# Fitting a nanobody to Fe2+ transport system protein A

How does a binder grip a surface that is part oily, part charged and part exposed backbone? Fe2+ transport system protein A from Eubacteriales poses this problem at a site where strands adjoin loops. Nonpolar side chains favor burial, while polar groups need new partners if binding strips away their water.

All structures and effects on binding described here are computed, and however plausible they look, none has been measured.

Target sequence: MMTLDKVRRGDMIKIVSIGSAGIKENALRMGINEGAVLTCAEVIPAGPVVLGKHRQEIAIGRNLARSINVELLARVGEARSVNSKLSGEPC

Starting nanobody (VHH): QVQLQESGGGLVQPGGSLRLSCAASGSISSFLWAGWYRQAPGKQRELVAAILSSGRTNYADSVKGRFTISRDNAKNTVYLQMNSLKPEDTAVYYCTAYYYSDQQFYWGQGTQVTVSS

This is the structural model for those sequences.
């Protein structure tokens, strides 16, 4: 489990939890909800994390990103985690 | 439902090239993310290349500069061009993709790549 500010370009992530109720409301208005699966399109140095959702990109500031917990689903160069289960994955 | 079918695997000498294909069929939508994993005997499955719906690509350091992931949207196919192959690239290669409409990953059956003299 990690926060959204720690993701890297190209990651697939799942939103697990979002901080306080006010932060959660702000994230929801931006299209970020618990359970959503997103890609990390880019991480701007000293700037936002840019996420991909369907045909949209969503820029998330670093303060908000620190309040969003995610599960890493896929990252290039990483072996699959024992605790990570993808739908339909071969045995 | 989407079905993924890999092809293009085989036996090749070190320094050779192969192109893997991953054709999607069934209920077609745009993928959010697609990638190629590989698994050698006795090792964990490793993601070596990924392509996002935007067309942006990412590679593991072990294959960067030698492998290229690409797509042909008209054919609903994702490719992995593998150049300068090494014995260490020997593995079963699986394609996978995540589709917006189904909110799930789909996997191919795997295709064997063997790099040996």
């Amino acid at each position: 489990m990690m926060t959204l500010d720690k993701v890297r370009r190209g990651d697939m992530i799942k939103i697990v939890s979002i901080g306080s109720a006010g932060i959660k409301e702000n994230a929801l208005r931006m299209g970020i909800n618990e359970g959503a699966v997103l890609t990390c399109a880019e991480v701007i140095p000293a700037g936002p994390v840019v996420l991909g959702k369907h045909r949209q990109e969503i820029a998330i500031g670093r303060n908000l990103a620190r309040s969003i917990n995610v599960e890493l689903l896929a990252r290039v160069g990483e072996a699959r985690s024992v605790n990570s289960k993808l739908s339909g994955e071969p045995c | 439902q989407v079905q993924l079918q890999e092809s293009g695997g085989g036996l090749v000498q070190p320094g050779g090239s192969l192109r893997l294909s991953c054709a999607a069929s069934g209920s077609i939508s745009s993928f959010l993310w697609a990638g190629w994993y590989r698994q050698a005997p006795g090792k964990q499955r490793e993601l070596v290349a990924a392509i996002l719906s935007s067309g942006r690509t990412n590679y593991a350091d072990s294959v960067k500069g030698r492998f290229t992931i690409s797509r042909d949207n008209a054919k609903n196919t994702v490719y992995l061009q593998m150049n300068s192959l090494k014995p260490e690239d020997t593995a079963v290669y699986y394609c996978t993709a995540y589709y917006y409409s189904d909110q799930q990953f789909y996997w191919g059956q795997g295709t064997q790549v063997t790099v040996s003299s």

Residues are numbered sequentially along each chain, without an antibody numbering scheme. Every mutation is in the nanobody, and each mutant is compared with the baseline, the best design up to that point.

## Tyr98Asn and Tyr100Leu

In CDR3, Tyr98 rests on the target's Met12 and Val37, and Tyr100 on its Lys53 and His54. What happens when they become asparagine and leucine?

The mutant ranks far lower, and no reliable complex emerges. Small, polar asparagine probably covers the nonpolar patch poorly, though either mutation could be responsible.

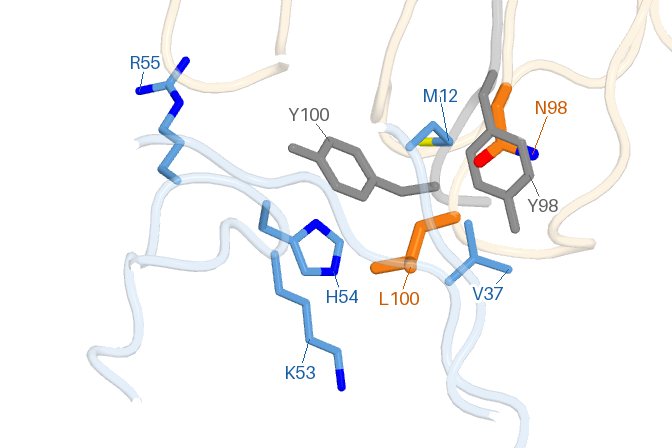
Tyr98Asn and Tyr100Leu near target Met12, Val37, Lys53 and His54, with old side chains gray, new ones orange and target residues blue. These views use one predicted model apiece and draw its polar contacts as dashes; the text goes by what most predictions agree on, which may be fewer bonds.

## Leu32Ile

Leu32 in CDR1 touches the target's Thr39. How does its isomer isoleucine fare?

It underperforms in silico. Ile32 keeps Thr39 and also reaches the target's His54, so the contacts do not explain the drop. Branching next to the backbone may suit this loop less well.

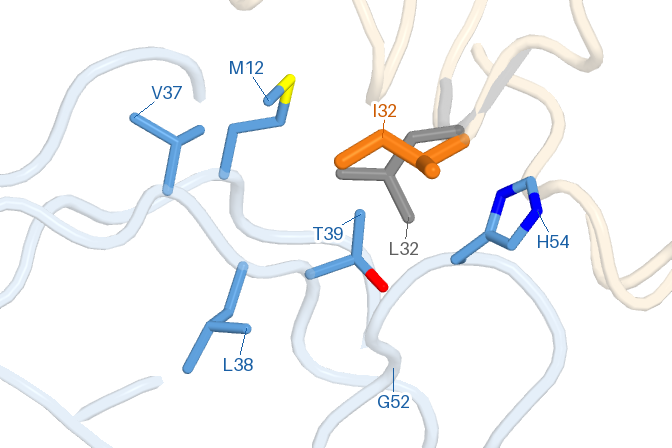
Leu32Ile beside target Leu38, Thr39 and His54.

## Ser54Asn and Tyr98Ser

Ser54 in CDR2 only grazes the target's Glu57, while Tyr98 covers its Met12 and Val37. What do asparagine at 54 and serine at 98 do?

The pair is expected to reduce affinity sharply, and the binding mode becomes uncertain. Losing the ring at 98 is the likelier cause, since Ser54 has little contact to lose.

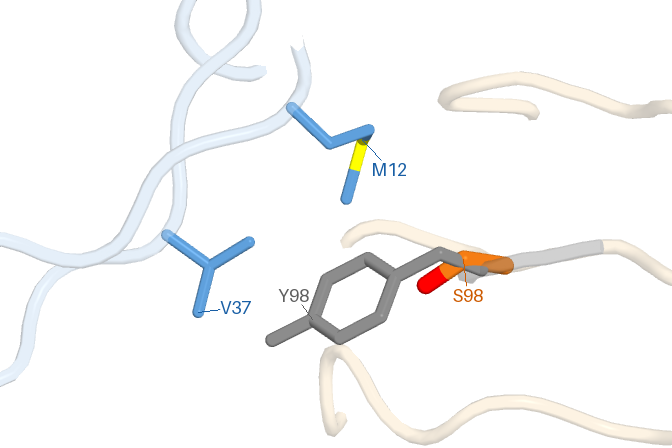
Tyr98Ser overlaid on the baseline pose, by target Met12 and Val37.

## Trp33Asn and Tyr100Leu

Trp33 in CDR1 spans the target's Met12, Thr39 and Ala74, and Tyr100 meets its Lys53 and His54. Can asparagine and leucine take their places?

This combination is predicted to be very harmful, leaving no dependable model of the complex. An amide is unlikely to replace tryptophan's broad face, although Leu100 may share the blame.

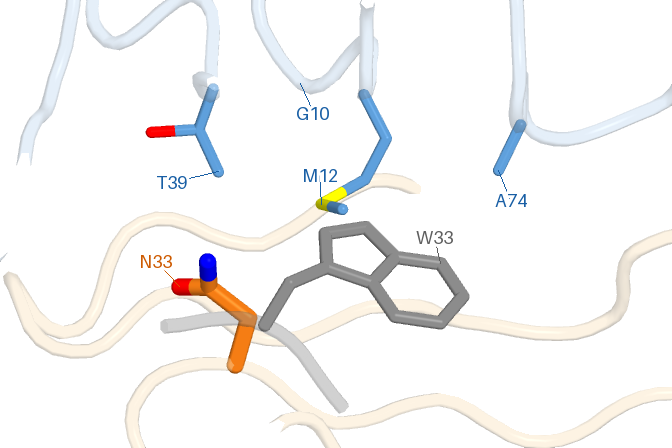
Trp33Asn overlaid on the baseline pose, among target Met12, Thr39 and Ala74.

## Tyr98Leu and Tyr100Asn

What if leucine replaces Tyr98 over the target's Met12 and Val37, and asparagine replaces Tyr100 by its Lys53 and His54?

The mutant ranks much lower and has no well-defined placement. Leucine is nonpolar, so position 98 may also need a ring's size and flatness, but Asn100 clouds that inference.

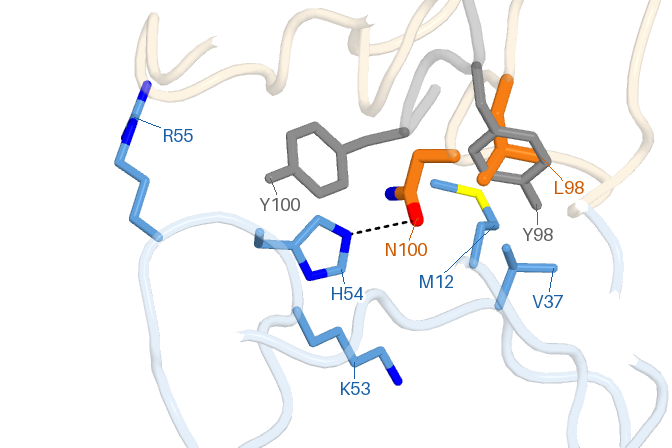
Tyr98Leu and Tyr100Asn near target Met12, Val37, Lys53 and His54.

## Leu52Phe and Tyr100Val

Leu52 in CDR2 leans on the target's Thr39, and Tyr100 on its Lys53 and His54. What follows when the first grows to phenylalanine and the second shrinks to valine?

The pair is predicted to be harmless, ranking about level, and the baseline stays. Phe52 adds the target's Gly10, while Val100 keeps His54 but loses Lys53. Both may be tolerated, or a gain may offset a loss.

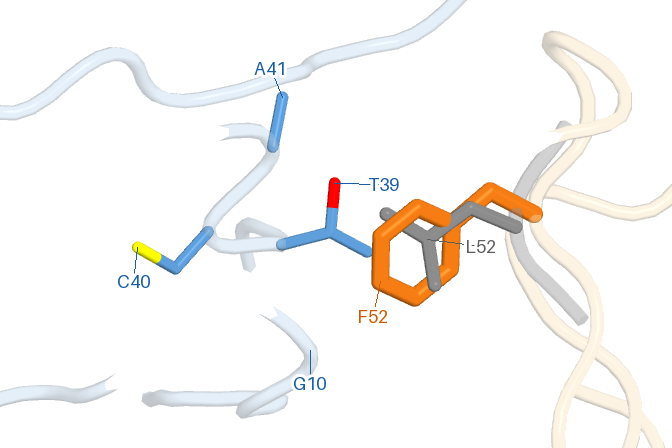
Leu52Phe by target Gly10, Thr39 and Ala41.

## Tyr100Asp and Phe105Tyr

Tyr100 lies against the target's Lys53 and His54, and Phe105 in CDR3 sits among its Met12, Leu73 and Leu86. How do aspartate at 100 and tyrosine at 105 compare?

They underperform severely in silico, with no trustworthy arrangement of the two proteins. The added hydroxyl may lack a partner in that oily pocket, and aspartate may be costly to shield from water.

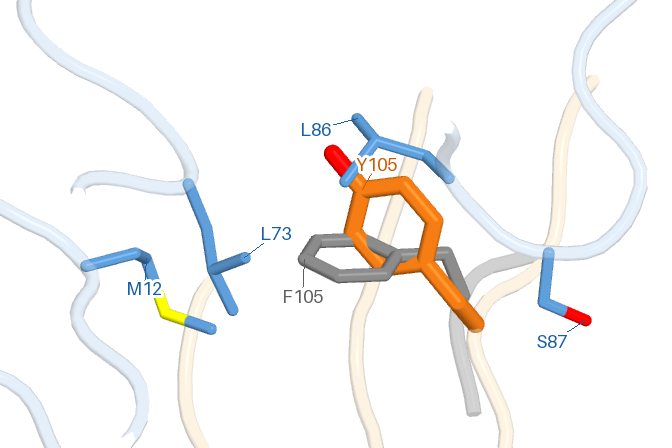
Phe105Tyr overlaid on the baseline pose, among target Met12, Leu73 and Leu86.

## Leu32Met and Gln104Tyr

Leu32 contacts the target's Thr39, and Gln104 in CDR3 just brushes its Ser87. What do methionine at 32 and tyrosine at 104 bring?

They are expected to enhance affinity, and both enter the baseline. Met32 shifts to the target's Leu38. Tyr104 lies along its Ser87 and Gly88 and hydrogen-bonds to the Gly88 backbone. A flat ring plausibly suits glycine's exposed backbone, though the credit cannot be divided between the mutations.

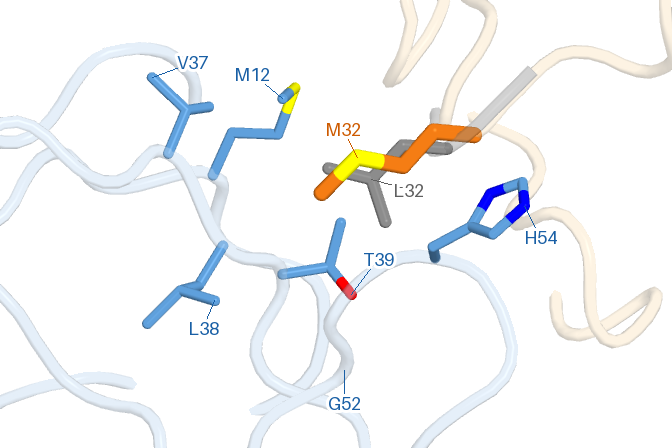
Leu32Met near target Leu38, Thr39 and His54.

## Tyr98Glu and Tyr104Trp

Tyr98 covers the target's Met12 and Val37, while Tyr104 rests on its Ser87 and hydrogen-bonds to Gly88. What comes of glutamate at 98 and tryptophan at 104?

The ranking falls far lower, and the complex cannot be modelled with assurance. A charge against nonpolar residues is probably expensive, and tryptophan also lacks tyrosine's hydroxyl.

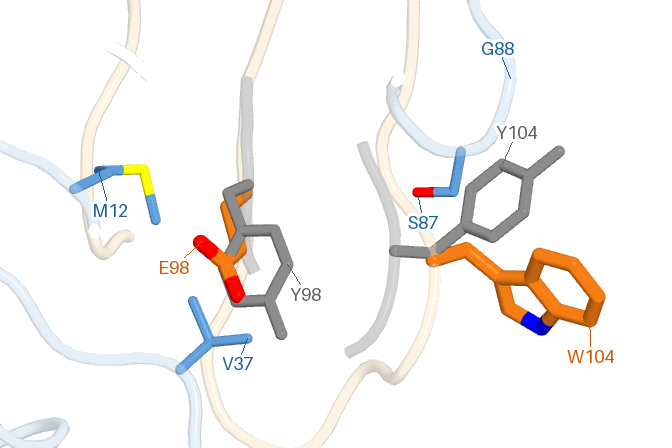
Tyr98Glu and Tyr104Trp overlaid on the baseline pose, by target Met12, Val37, Ser87 and Gly88.

## Tyr59Ala and Phe105His

Tyr59 in CDR2 skims the target's Val76. Phe105 touches its Met12, Leu73 and Leu86 and makes a backbone hydrogen bond to Ser87. What is the effect of alanine at 59 and histidine at 105?

The prediction is that they are very harmful. Ala59 still skims Val76, but His105 keeps only Met12, and the binder's Tyr104 loses its bond to Gly88. CDR2 gains hydrogen bonds to the backbone of target Arg9 and His54, apparently too little to offset a polar ring in the oily pocket.

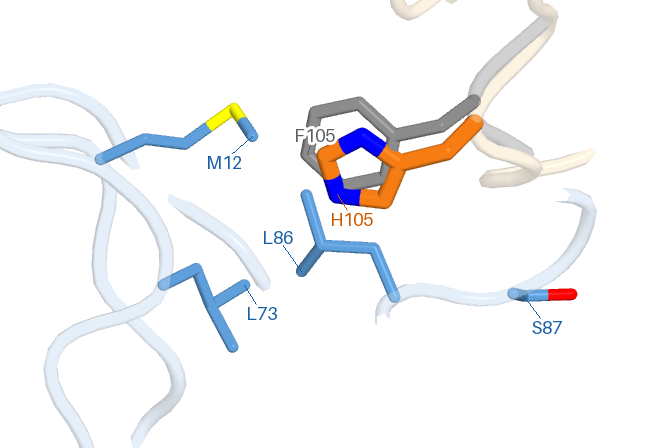
Phe105His among target Met12, Leu73, Leu86 and Ser87.

## Tyr59Thr

Tyr59 has only that glancing contact with the target's Val76. What does threonine do here?

It outperforms in silico and joins the baseline. Thr59 is just as peripheral, but its neighbors adjust. The binder's Thr57 and Asn58 hydrogen-bond to the target's Arg9, Leu52 reaches target Ala41, and the binder's Arg56 leaves the like-charged Arg9. The benefit is probably indirect, through the way CDR2 settles.

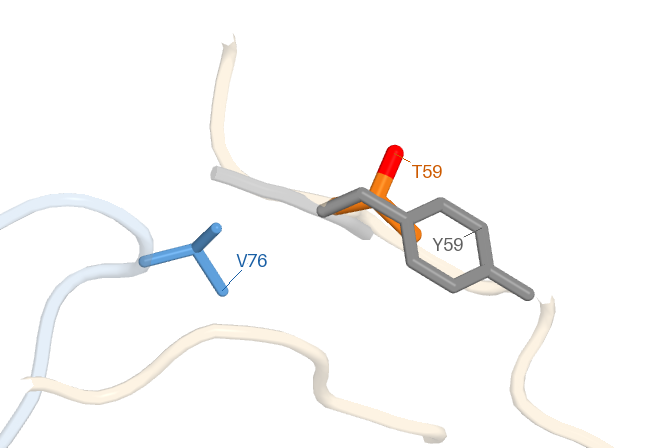
Tyr59Thr near target Val76.

## Ser30Glu and Tyr98Trp

Ser30 in CDR1 has no lasting contact with the target, whereas Tyr98 sits on its Met12 and Val37. How do glutamate at 30 and tryptophan at 98 fare together?

They rank lower and are not kept. Trp98 holds the same partners, and Glu30 meets the target's Arg55 and hydrogen-bonds to its His54. However, the binder's Tyr100, Phe105 and Trp107 lose links to target Lys53, Ser87 and Leu86, respectively. Either mutation might be nudging CDR3 aside.

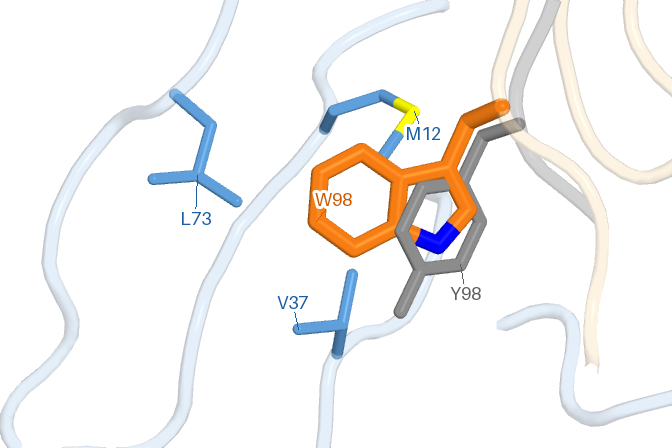
Tyr98Trp against target Met12, Val37 and Leu73.

## Leu52Ile and Tyr100Val

Leu52 now touches the target's Thr39 and Ala41, and Tyr100 its Lys53 and His54. What about isoleucine at 52 with valine at 100?

This mutant is expected to reduce affinity. Ile52 keeps both partners and Val100 only His54. Contacts around target Leu86 and Ser87 reshuffle, and the binder's Tyr37 loses target Arg80. Val100 was tolerated alongside Phe52, which casts suspicion on isoleucine's shape, although the baseline has since changed.

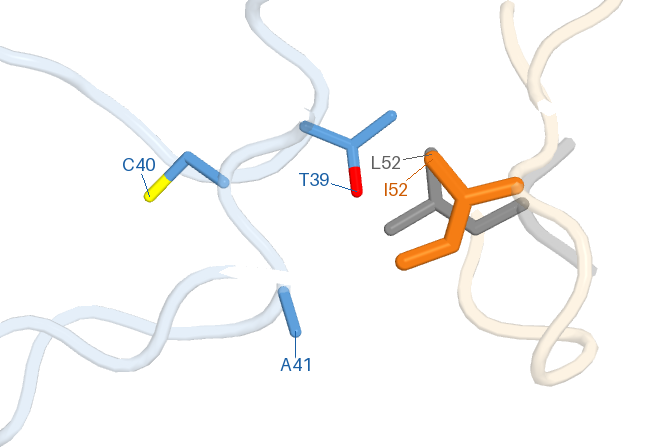
Leu52Ile by target Thr39, Cys40 and Ala41.

## Leu52Ser and Ser54Arg

Leu52 covers the target's Thr39 and Ala41, and Ser54 lies at the fringe of its Glu57. What happens with serine at 52 and arginine at 54?

The design ranks far lower, with no convincing docked structure. Arginine could in principle pair with Glu57, but its bulk or the loss of leucine's nonpolar cover may outweigh that.

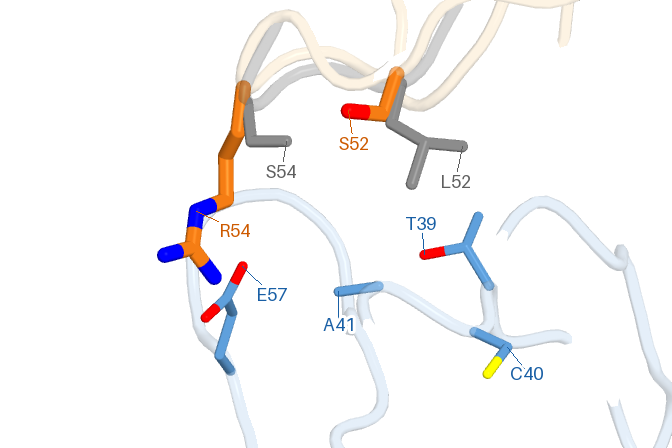
Leu52Ser and Ser54Arg overlaid on the baseline pose, near target Thr39, Ala41 and Glu57.

## Ala50Pro and Tyr98Pro

Ala50 in CDR2 makes faint contact with the target's Val76, and Tyr98 lies over its Met12 and Val37. How does proline behave at both positions?

The substitutions are predicted to be highly harmful, and the placement becomes unreliable. Proline restricts the backbone and removes a hydrogen-bond donor, so it may distort the nanobody besides uncovering the patch.

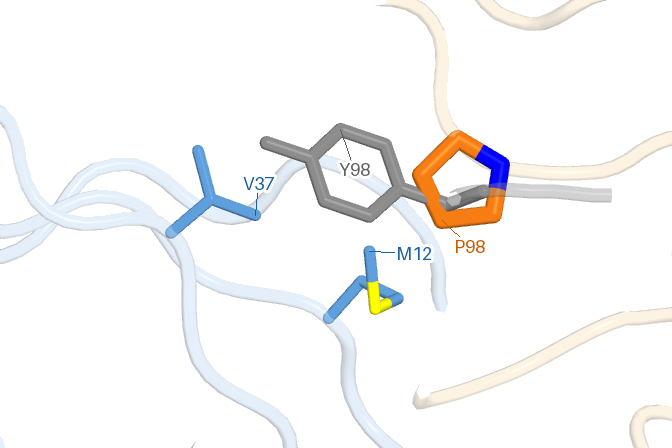
Tyr98Pro overlaid on the baseline pose, by target Met12 and Val37.

## Thr59Tyr and Tyr104Glu

Thr59 grazes the target's Val76, and Tyr104 lies on its Ser87 and Gly88. What results from restoring tyrosine at 59 and placing glutamate at 104?

The mutant underperforms in silico. Tyr59 remains peripheral. Glu104 hydrogen-bonds to Ser87 but gives up Gly88, and the binder's Phe105 loses its bond to Ser87. Undoing a favorable mutation probably costs something, and losing the ring at 104 may add to it.

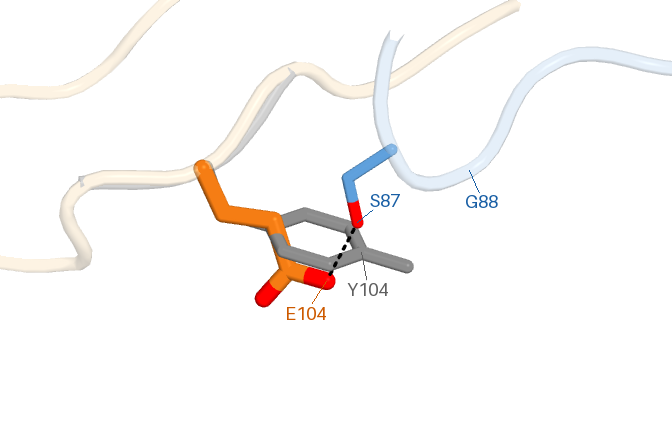
Tyr104Glu beside target Ser87 and Gly88.

## Tyr98Trp and Asp102Thr

Tyr98 contacts the target's Met12 and Val37, while Asp102 in CDR3 has no regular partner on the target. What do tryptophan at 98 and threonine at 102 do?

The pair is predicted to be helpful, and both are carried forward. Trp98 keeps the same partners and Thr102 stays free, so the contacts offer no clear explanation. The larger ring may cover the patch better, or threonine may favor the loop's shape. Since Trp98 ranked lower with Glu30, its companion seems to matter.

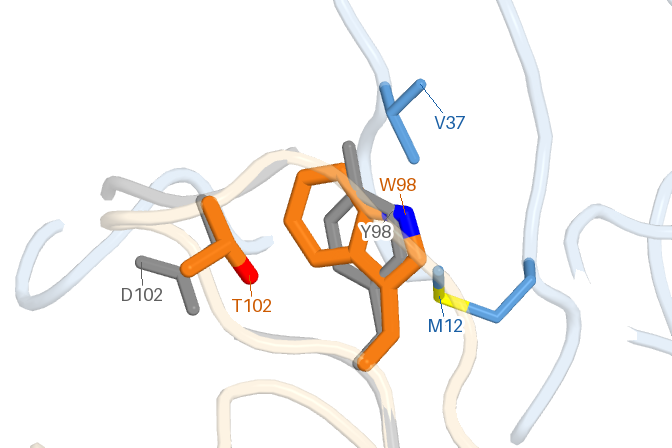
Tyr98Trp and Asp102Thr, with target Met12 and Val37.

## Tyr104Trp and Phe105Val

Tyr104 hydrogen-bonds to the target's Gly88, and Phe105 nestles among its Met12, Leu73, Leu86 and Ser87. How do tryptophan at 104 and valine at 105 perform?

They are expected to reduce affinity greatly, and no credible binding mode appears. Valine is probably too short for the pocket, though Trp104 is again untested on its own.

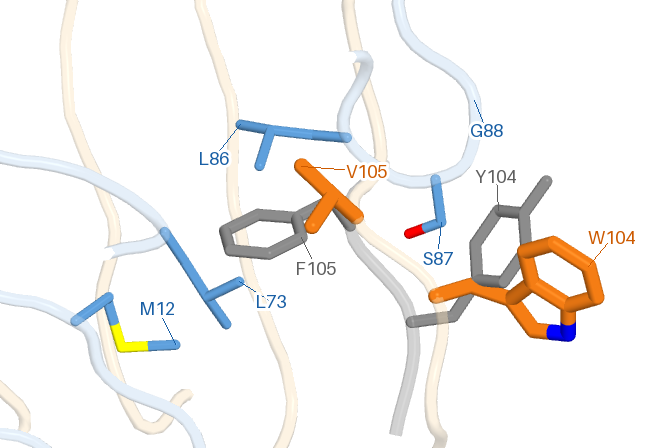
Tyr104Trp and Phe105Val overlaid on the baseline pose, near target Met12, Leu73, Leu86 and Gly88.

## Trp98Tyr and Tyr100Glu

Trp98 rests on the target's Met12 and Val37, and Tyr100 now touches only its His54. What follows from tyrosine at 98 and glutamate at 100?

The mutant ranks much lower. Tyr98 keeps both partners and Glu100 hydrogen-bonds to His54, but the binder's Tyr37 and Phe105 lose links to target Arg80 and Ser87. Tyr98 served well in earlier baselines, so the acid at 100 is the stronger suspect.

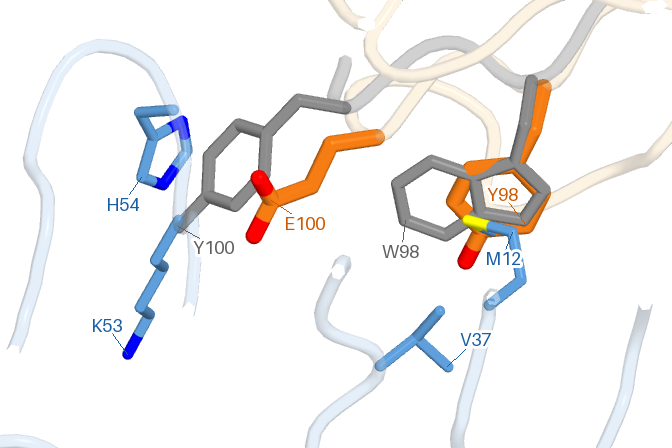
Trp98Tyr and Tyr100Glu near target Met12, Val37, Lys53 and His54.

## The resulting design

The best design carries Leu32Met, Tyr59Thr, Tyr98Trp, Asp102Thr and Gln104Tyr. It ranks far higher than the start, and its interface is predicted with confidence.

Final sequence: QVQLQESGGGLVQPGGSLRLSCAASGSISSFMWAGWYRQAPGKQRELVAAILSSGRTNTADSVKGRFTISRDNAKNTVYLQMNSLKPEDTAVYYCTAWYYSTQYFYWGQGTQVTVSS

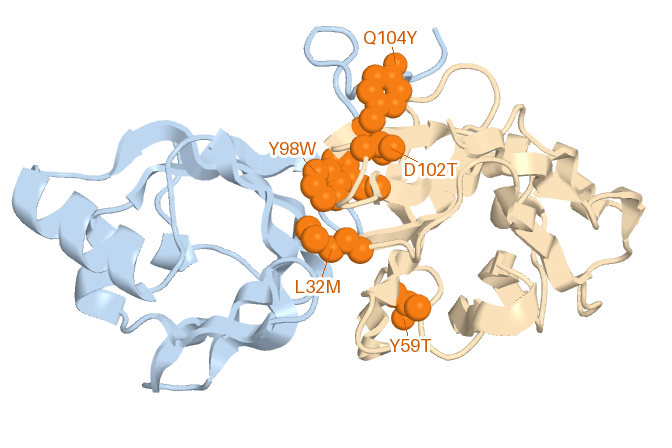
The whole final complex, with the target pale blue, the binder pale orange and side chains that differ from the start as orange spheres.

## What does this target want from a binder?

The predictions favor aromatic cover around the target's Met12: tryptophan at binder position 33, tryptophan or tyrosine at 98, and phenylalanine at 105 against target Leu73 and Leu86. Around this core, they favor Tyr104 along the target's Ser87 and Gly88, Met32 and a leucine or phenylalanine at 52 near its Thr39, and Tyr100 against its His54. Threonine at 59 appears to help CDR2 meet target Arg9.

The binder's framework residues Arg45, Leu47 and Trp107 hydrogen-bond to the backbone of the target's C-terminal loop, and Arg45 pairs with its Glu89. They look worth preserving, although none was varied.

The predictions disfavor small or strongly polar residues at 33, 52 and 98, departures from Phe105, acids at 100 and 104, and isoleucine at 32 and possibly 52. Most of this evidence comes from paired mutations, so it is firmer for the combinations than for any single residue.